Interviewer: The target is nucleoside 2-deoxyribosyltransferase, with this sequence: MMKFYIAGPVSGQPNHNAEAFKSVADQITDSGNAALYTSLLPKGMSEPEYMKFAHAMLEVCDVVVLLPRWSMSEGATAEFHWAVKLGKKIVRQEHLPLIFRHWHKRDILLQEATQEVLGMVSGSRLNRQTSSVSHTNV

The starting binder is a nanobody: DVQLVESGGGLVQPGGSLRLSCAASESMFTPGGQAWYRQGPGEQRELVAVIYSRGSIDYADSVKGRFTISRDNAKNMVYLLMSNLRPEDTAVYYCNRFFFGPWGQGTQVTVSS

Predicted starting complex, target first:
């Protein structure tokens, strides 16, 4: 059993993003794996408290799953860069059906999917967006 | 933009052979592996064969020993040599990245006695 952390936009889209997270979570649990994401947490906590739980989930997960438009979310983008720093496997949700269908090859497939994600980021607007954020942090 | 052109399909008798070709833009070949998929009438698209980015190859059990995938990275070409064809191989065949992007029109393979 592996642990998959789902990263994607949360703020400004509660019901529609809840369905997006749930859809991916169901694919993960139907495959016999664990789905971790912040909307599992009780309502009513502060943003710093949610961030502590998200950080813990990210640290213990085996794989990060990126939802559509994750690169437009400051939270998901921060989680992506942290996942890279931690050496996590990183996949897009579109990768999951084939990974679960061929689960006996998961090590190769997770590596292939991660390579695809990192290659796209190095040549994409996320790379340029990350550089802009770095300039503004000082 | 990704451009995919599958070709080489046709009507063939059981036991026959066909060679499918796929011409694709450079973006299909970076990053990741390349694969052939097929979709029969009313069925979901299924993986047939894959070459991973590091060169290892896998086949669906239903085609193992009969089909051979190959590629020419310099020409951005992927091939599927199909031998000993059976009626159940009848489908539209598509090439793509293993973790697929936009689909082409595909090429029809019909195996009919």
């Amino acid at each position: 059993m592996m642990k998959f952390y789902i990263a994607g936009p949360v703020s400004g889209q509660p019901n529609h993003n809840a369905e997006a997270f749930k859809s991916v979570a169901d694919q993960i649990t139907d495959s016999g794996n664990a789905a971790l994401y912040t909307s599992l947490l009780p309502k009513g906590m502060s943003e710093p408290e949610y961030m502590k739980f998200a950080h813990a989930m990210l640290e213990v997960c085996d794989v990060v799953v990126l939802l559509p438009r994750w690169s437009m979310s400051e939270g998901a983008t921060a989680e992506f860069h942290w996942a890279v720093k931690l050496g996590k496997k990183i996949v897009r949700q579109e990768h999951l059906p084939l990974i679960f269908r061929h689960w006996h090859k998961r090590d190769i497939l997770l590596q292939e999917a991660t390579q695809e994600v990192l290659g796209m980021v190095s040549g994409s607007r996320l790379n340029r967006q990350t550089s802009s954020v770095s300039h503004t942090n000082v | 933009d990704v451009q995919l052109v599958e070709s080489g399909g046709g009507l063939v008798q059981p036991g026959g052979s066909l060679r499918l070709s796929c011409a694709a833009s450079e973006s299909m070949f970076t990053p990741g592996g390349q694969a052939w998929y097929r979709q029969g009438p009313g069925e979901q698209r299924e993986l047939v064969a894959v070459i991973y980015s590091r060169g290892s190859i896998d086949y669906a059990d239903s085609v193992k020993g009969r089909f051979t995938i190959s590629r020419d990275n310099a020409k951005n070409m992927v091939y599927l040599l199909m031998s000993n064809l059976r009626p159940e191989d009848t489908a539209v065949y598509y090439c793509n990245r293993f973790f697929f992007g936009p689909w082409g029109q595909g090429t029809q393979v019909t195996v009919s006695s």

What is the site like?

Designer: It is mostly helical. The target offers hydrophobic Leu98, Ile99, Ile108, Leu109 and Ala113, acidic Glu112 and Glu116, basic Arg92 and Lys105, and histidines 95, 102 and 104. Numbering runs sequentially along each chain, with no antibody scheme. Every structure and outcome here is a computed prediction, with no laboratory measurement behind it.

Interviewer: Would leucine in place of the binder's Phe98, in CDR3, bind less well than the starting design?

Designer: No, it is predicted to bind far better, and becomes the incumbent, the design to beat. The starting nanobody has no reliable placement, whereas the new leucine rests against the target's own Leu98, plus Leu109 and Glu112. A smaller hydrophobic side chain may let the loop settle where a rigid ring does not.

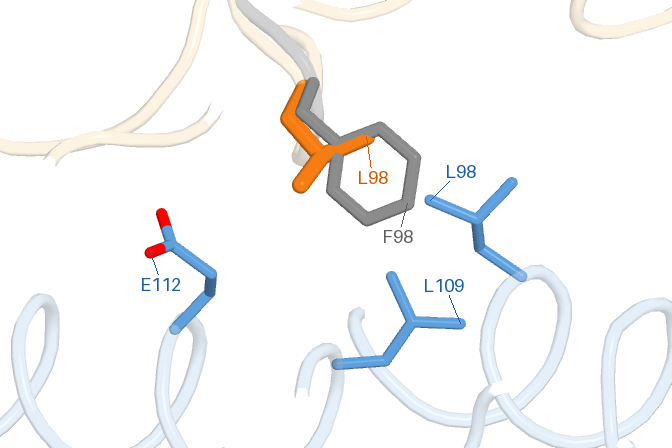
Leucine in place of binder Phe98, with the old side chain gray, the new one orange, and target Leu98, Leu109 and Glu112 blue. Dashes in these pictures mark polar contacts in a single prediction; the description keeps to bonds found in a majority of the models.

Interviewer: Would aspartate in place of Arg54, in CDR2, improve our hit?

Designer: No, a large predicted setback. The arginine only grazes target Gln111 and Glu112, while the aspartate lies against target Ile108. The binder shifts, gaining contacts with target Lys105 and Leu109 but losing packing on Glu112 and the salt bridge from its own Asp58 to Lys105. In this background, that seems a poor trade.

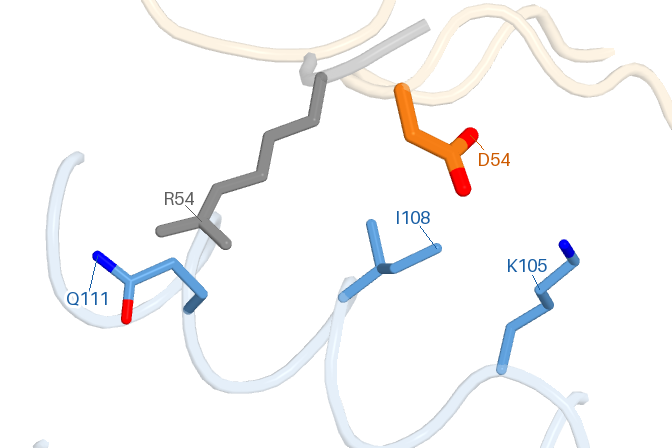
Aspartate in place of Arg54, with target Lys105, Ile108 and Gln111.

Interviewer: Is phenylalanine in place of Tyr52, also in CDR2, harmful or helpful?

Designer: Neither, by the prediction, so the incumbent stays. Both rings lie against target Ile108 and Glu112, suggesting the hydroxyl adds little here. New contacts from binder Leu47 to target Leu98, and binder Phe100 to target His95, bring no evident benefit.

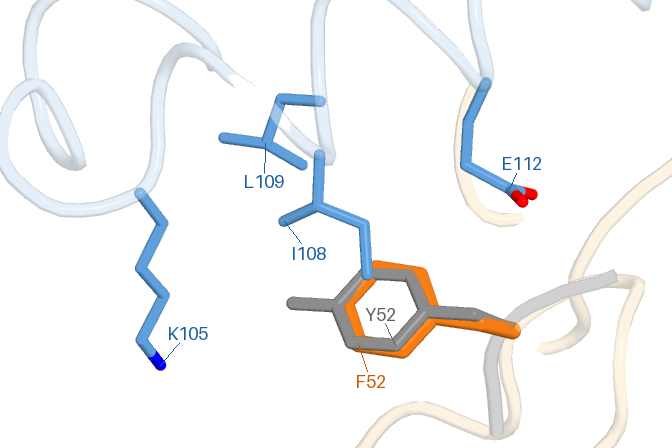
Phenylalanine in place of Tyr52, with target Lys105, Ile108, Leu109 and Glu112.

Interviewer: How would you classify glutamine in place of Tyr52: enhancing, neutral or detrimental?

Designer: Strongly detrimental to predicted affinity. With the ring gone from target Ile108 and Glu112, the binder can no longer be placed with confidence. A flexible polar amide is probably a poor substitute for that broad surface.

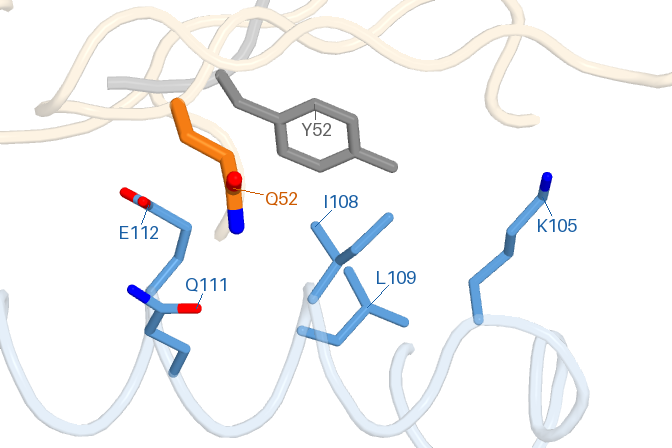
Glutamine in place of Tyr52, with target Lys105, Ile108, Leu109, Gln111 and Glu112.

Interviewer: Would leucine in place of Phe100, in CDR3, bind less well than the incumbent?

Designer: Yes, less well, as modelled. Neither residue keeps a consistent contact with the target, so the contacts do not explain the loss.

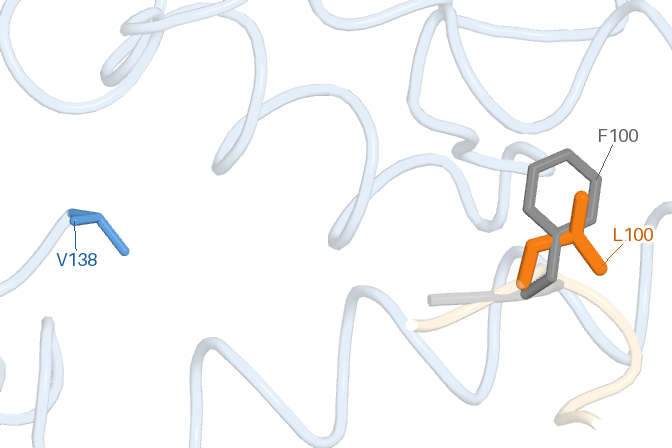
Leucine in place of Phe100, with target Val138.

Interviewer: Would phenylalanine in place of Tyr52, together with aspartate in place of CDR3's Gly101, be an improvement?

Designer: No, the prediction is a large setback. The ring keeps its partners. The glycine has no lasting contact, while the aspartate forms a salt bridge with target Arg92 but also approaches the negative Glu94. The binder moves, its Phe99 reaching target Glu116 and its Leu98 leaving target Leu98. Since phenylalanine alone is neutral, suspicion falls on the aspartate in this setting, perhaps through charge repulsion.

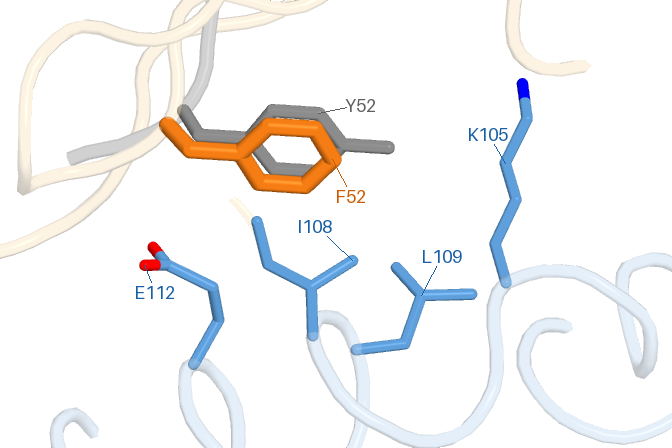
Phenylalanine in place of Tyr52 in the paired variant, with target Lys105, Ile108, Leu109 and Glu112.

Interviewer: Does methionine in place of Tyr52 help or harm?

Designer: It does great harm, by the prediction. Methionine still touches target Ile108 and Glu112, but the pose changes. Hydrophobicity alone seems insufficient, and the ring's flat, rigid shape may be what counts.

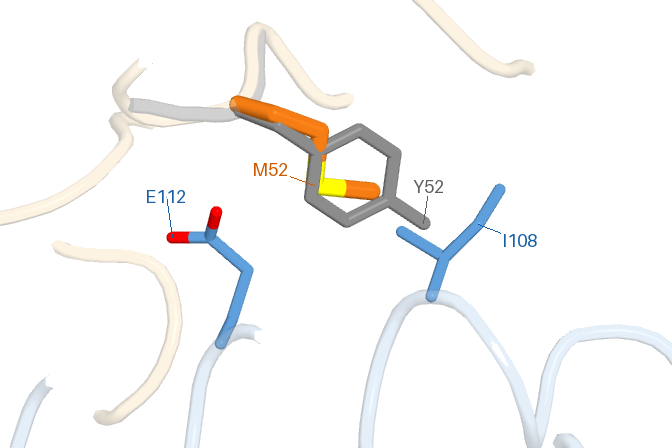
Methionine in place of Tyr52, with target Ile108 and Glu112.

Interviewer: Is aspartate in place of Tyr52 enhancing, neutral or detrimental?

Designer: Severely detrimental to computed affinity. It meets the same target residues, Ile108 and Glu112, but removes the ring and sets a negative charge beside the glutamate, both plausible costs. The shifted binder gains a backbone hydrogen bond from Tyr59 to target Lys105, and Phe100 contacts with target Arg92 and Glu94, without making up the loss.

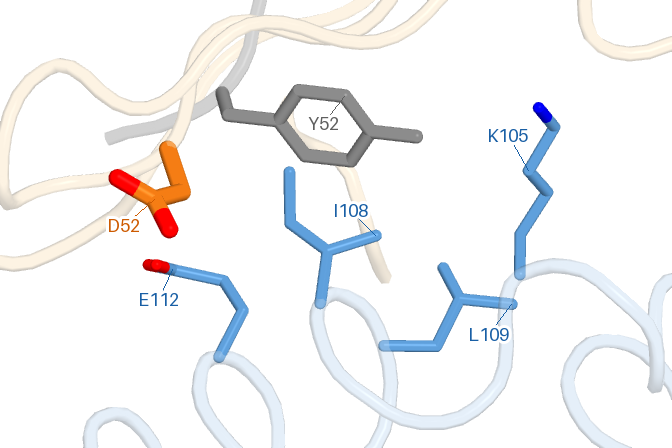
Aspartate in place of Tyr52, with target Lys105, Ile108, Leu109 and Glu112.

Interviewer: Would isoleucine in place of Tyr52, plus alanine in place of Tyr59, both in CDR2, weaken binding?

Designer: Yes, predicted binding is far weaker. Isoleucine retains the contacts with target Ile108 and Glu112, and position 59, previously unengaged, gains a backbone hydrogen bond to target Lys105. But the pose moves, and binder Lys64 comes near that same positive charge. Losing the ring may again matter, though this step cannot separate the replacements.

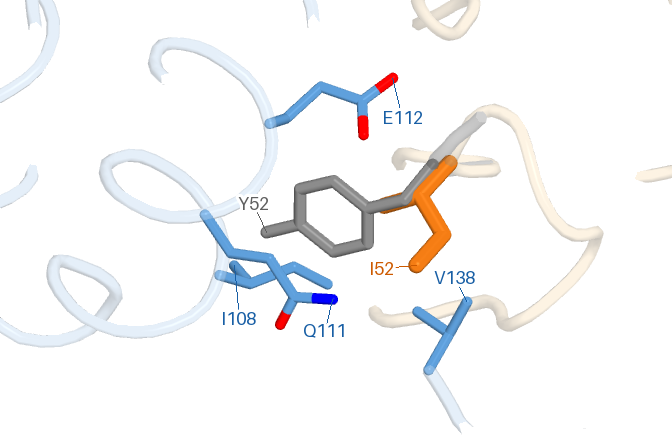
Isoleucine in place of Tyr52, with target Ile108, Gln111, Glu112 and Val138.

Interviewer: Would switching to tryptophan in place of Asp58, in CDR2, improve our hit?

Designer: No, a large setback is expected. Both side chains lie against target Lys105, but only aspartate makes a salt bridge with it. Added bulk apparently cannot stand in for the complementary charge.

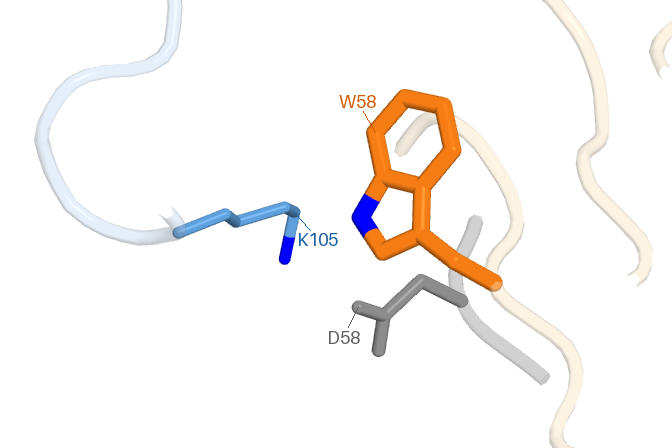
Tryptophan in place of Asp58, with target Lys105.

Interviewer: Is aspartate in place of the neighbouring Tyr59 harmful or helpful?

Designer: Neither, as computed. Neither residue engages the target steadily, which may be why so different a side chain is tolerated. The incumbent still carries only the leucine at 98.

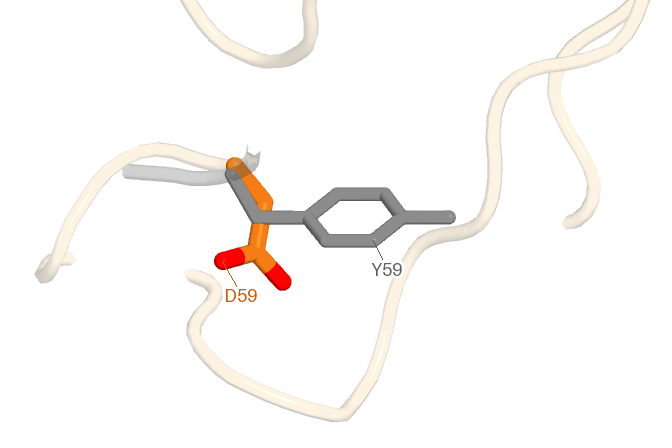
Aspartate in place of Tyr59, with no target residue near enough to draw.

Interviewer: How would you classify histidine in place of Phe99, in CDR3?

Designer: Strongly detrimental to predicted affinity. The phenylalanine nestles among target His95, Leu98, Ile99, Leu109, Glu112 and Ala113. With histidine, no dependable pose emerges. This largely hydrophobic patch probably suits a nonpolar ring much better than a smaller, polar one.

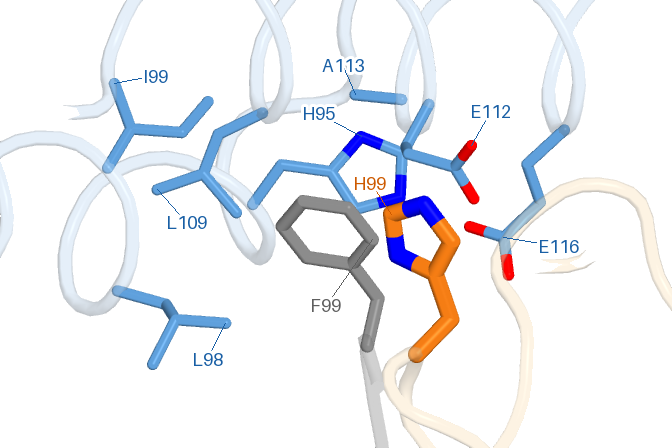
Histidine in place of Phe99, with target residues including Leu98, Ile99, Leu109 and Ala113.

Interviewer: Would aspartate in place of Phe99 bind less well than the incumbent?

Designer: Yes, far less well in the prediction, and again the binder's placement is uncertain. Aspartate gives up the ring's packing, and burying a negative charge near target Glu112 would likely be costly.

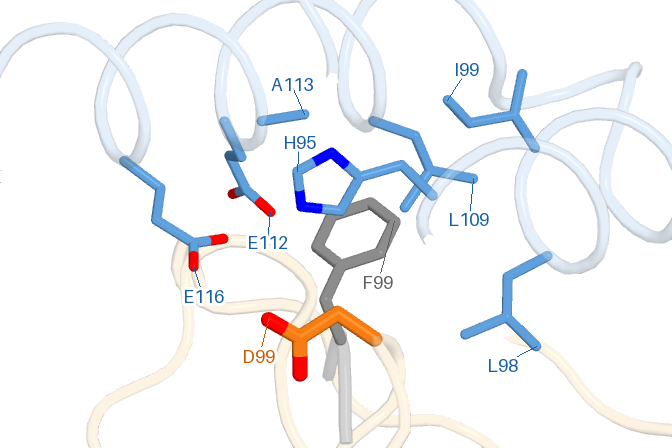
Aspartate in place of Phe99, with target residues including Leu98, Leu109, Glu112 and Glu116.

Interviewer: Would serine in place of Gly33, in CDR1, improve on the incumbent?

Designer: Yes, a predicted improvement, and it joins Leu98 in the new incumbent. Glycine merely brushes target Glu112, whereas serine hydrogen-bonds to it. Binder Leu47 also meets target Leu98, and the Phe100 backbone bonds to target His95, but both contacts appear in the neutral Phe52 variant too, so the serine's bond is the likelier cause. The gain comes despite binder Leu98 leaving Glu112 and binder Arg97 nearing the like-charged target Arg92.

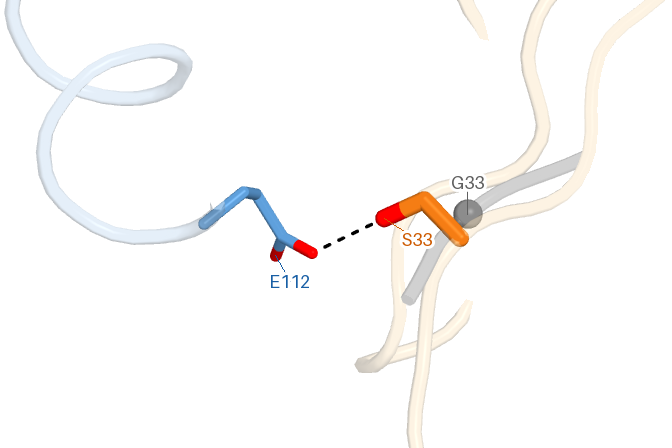
Serine in place of Gly33, with target Glu112.

Interviewer: With Ser33 present, is phenylalanine in place of Tyr52 harmful or helpful?

Designer: Harmful, as modelled. The ring still meets target Ile108 and Glu112, and binder Leu98 regains Glu112, but Ser33 loses its hydrogen bond and binder Leu47 parts from target His102. The tyrosine hydroxyl may indirectly support the arrangement that serine needs. A replacement that is neutral in one background can be costly in another.

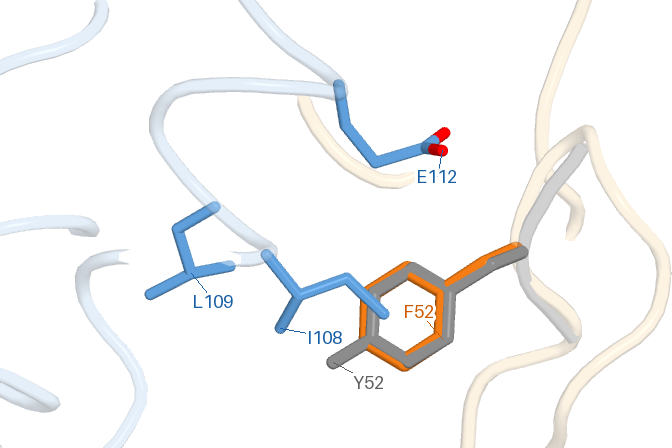
Phenylalanine in place of Tyr52, with target Ile108, Leu109 and Glu112.

Interviewer: Take phenylalanine in place of Tyr52 with arginine in place of its CDR2 neighbour Ser53. Enhancing, neutral or detrimental?

Designer: Detrimental to expected affinity. Ser53 hydrogen-bonds to target Glu112 and Gln115, and its backbone also bonds to Glu112. Arginine exchanges that network for a salt bridge with Glu112. The ring at 52 keeps only target Ile108, while binder Phe100 picks up target Glu94. Phenylalanine already hurts alone, so we can say only that arginine fails to rescue it.

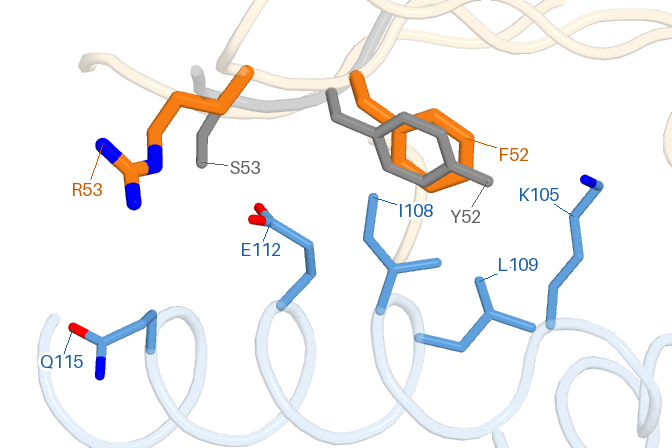
Phenylalanine in place of Tyr52 and arginine in place of Ser53, with target Lys105, Ile108, Leu109, Glu112 and Gln115.

Interviewer: Would aspartates in place of both Arg54 and Gly101 bind less well than the incumbent?

Designer: No, this variant is predicted to bind better, and both replacements are kept. Where Arg54 skims target Gln111, Glu112 and Gln115, Asp54 forms a salt bridge with target Lys105 and rests on Ile108. Where Gly101 has no regular partner, Asp101 pairs with target Arg92, this time without the close approach to Glu94.

The binder also repositions. Its Ser33 adds a backbone hydrogen bond to target Glu112 as Ser53 loses one, and its Leu47 leaves target Leu98. Tyr52 gives up Glu112, lies against target Lys105 and hydrogen-bonds to His102. Each aspartate features in an earlier setback, so the benefit may depend on their pairing, on Ser33, or on keeping Tyr52. Neither earns the credit alone.

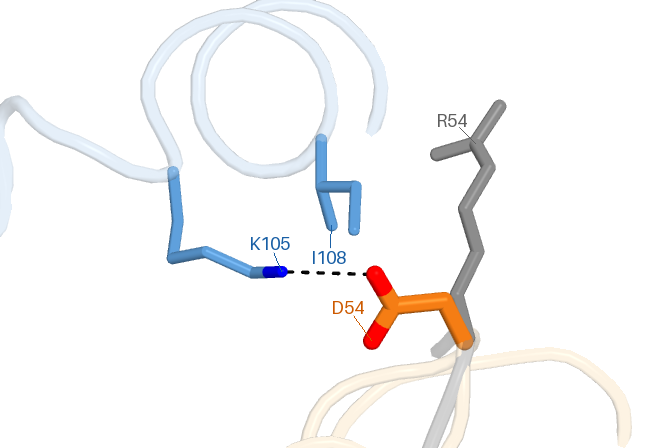
Aspartate in place of Arg54, with target Lys105 and Ile108.

Interviewer: Which design comes out best overall?

Designer: The one carrying Ser33, Asp54, Leu98 and Asp101. It has a confidently modelled interface and is predicted to bind far better than the start. Its sequence is: DVQLVESGGGLVQPGGSLRLSCAASESMFTPGSQAWYRQGPGEQRELVAVIYSDGSIDYADSVKGRFTISRDNAKNMVYLLMSNLRPEDTAVYYCNRLFFDPWGQGTQVTVSS

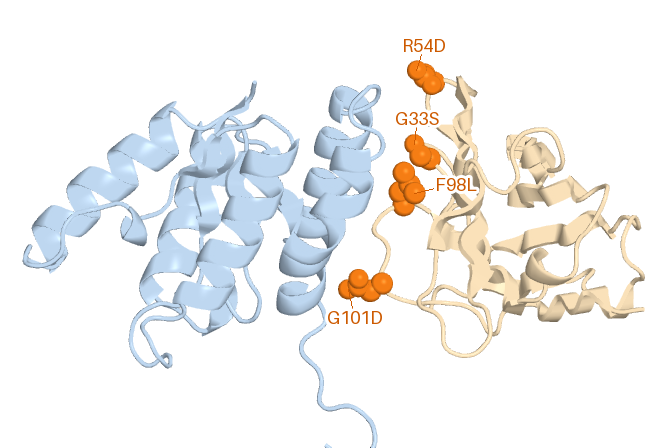
The whole final complex, with the target pale blue, the binder pale orange, and side chains that differ from the start as orange spheres.

Interviewer: What does this target want from a binder?

Designer: The predictions favor two aromatic anchors. Phenylalanine at binder position 99 covers the patch around target Leu98, Ile99, Leu109 and Ala113. Tyrosine at 52 lies against target Lys105, Ile108 and Leu109 and hydrogen-bonds to His102. Leucine is favored over phenylalanine at binder position 98, although it is not among the final pose's steady contacts.

Around those anchors, they favor small polar groups and matched charges. Binder Ser33 and Ser53 hydrogen-bond to target Glu112, Ser56 to target Lys105, and Asp58 now to target His102 and His104. Binder Arg97 pairs with target Glu116. Aspartates at 54 and 101 pair with target Lys105 and Arg92, and are supported only together, alongside Ser33 and Tyr52.

In the binder, the predictions argue against polar or charged residues at 99, nonaromatic residues at 52, tryptophan at 58, leucine at 100, and dropping the Tyr52 hydroxyl once Ser33 is present. They also suggest keeping added acids clear of target Glu94 and Glu112.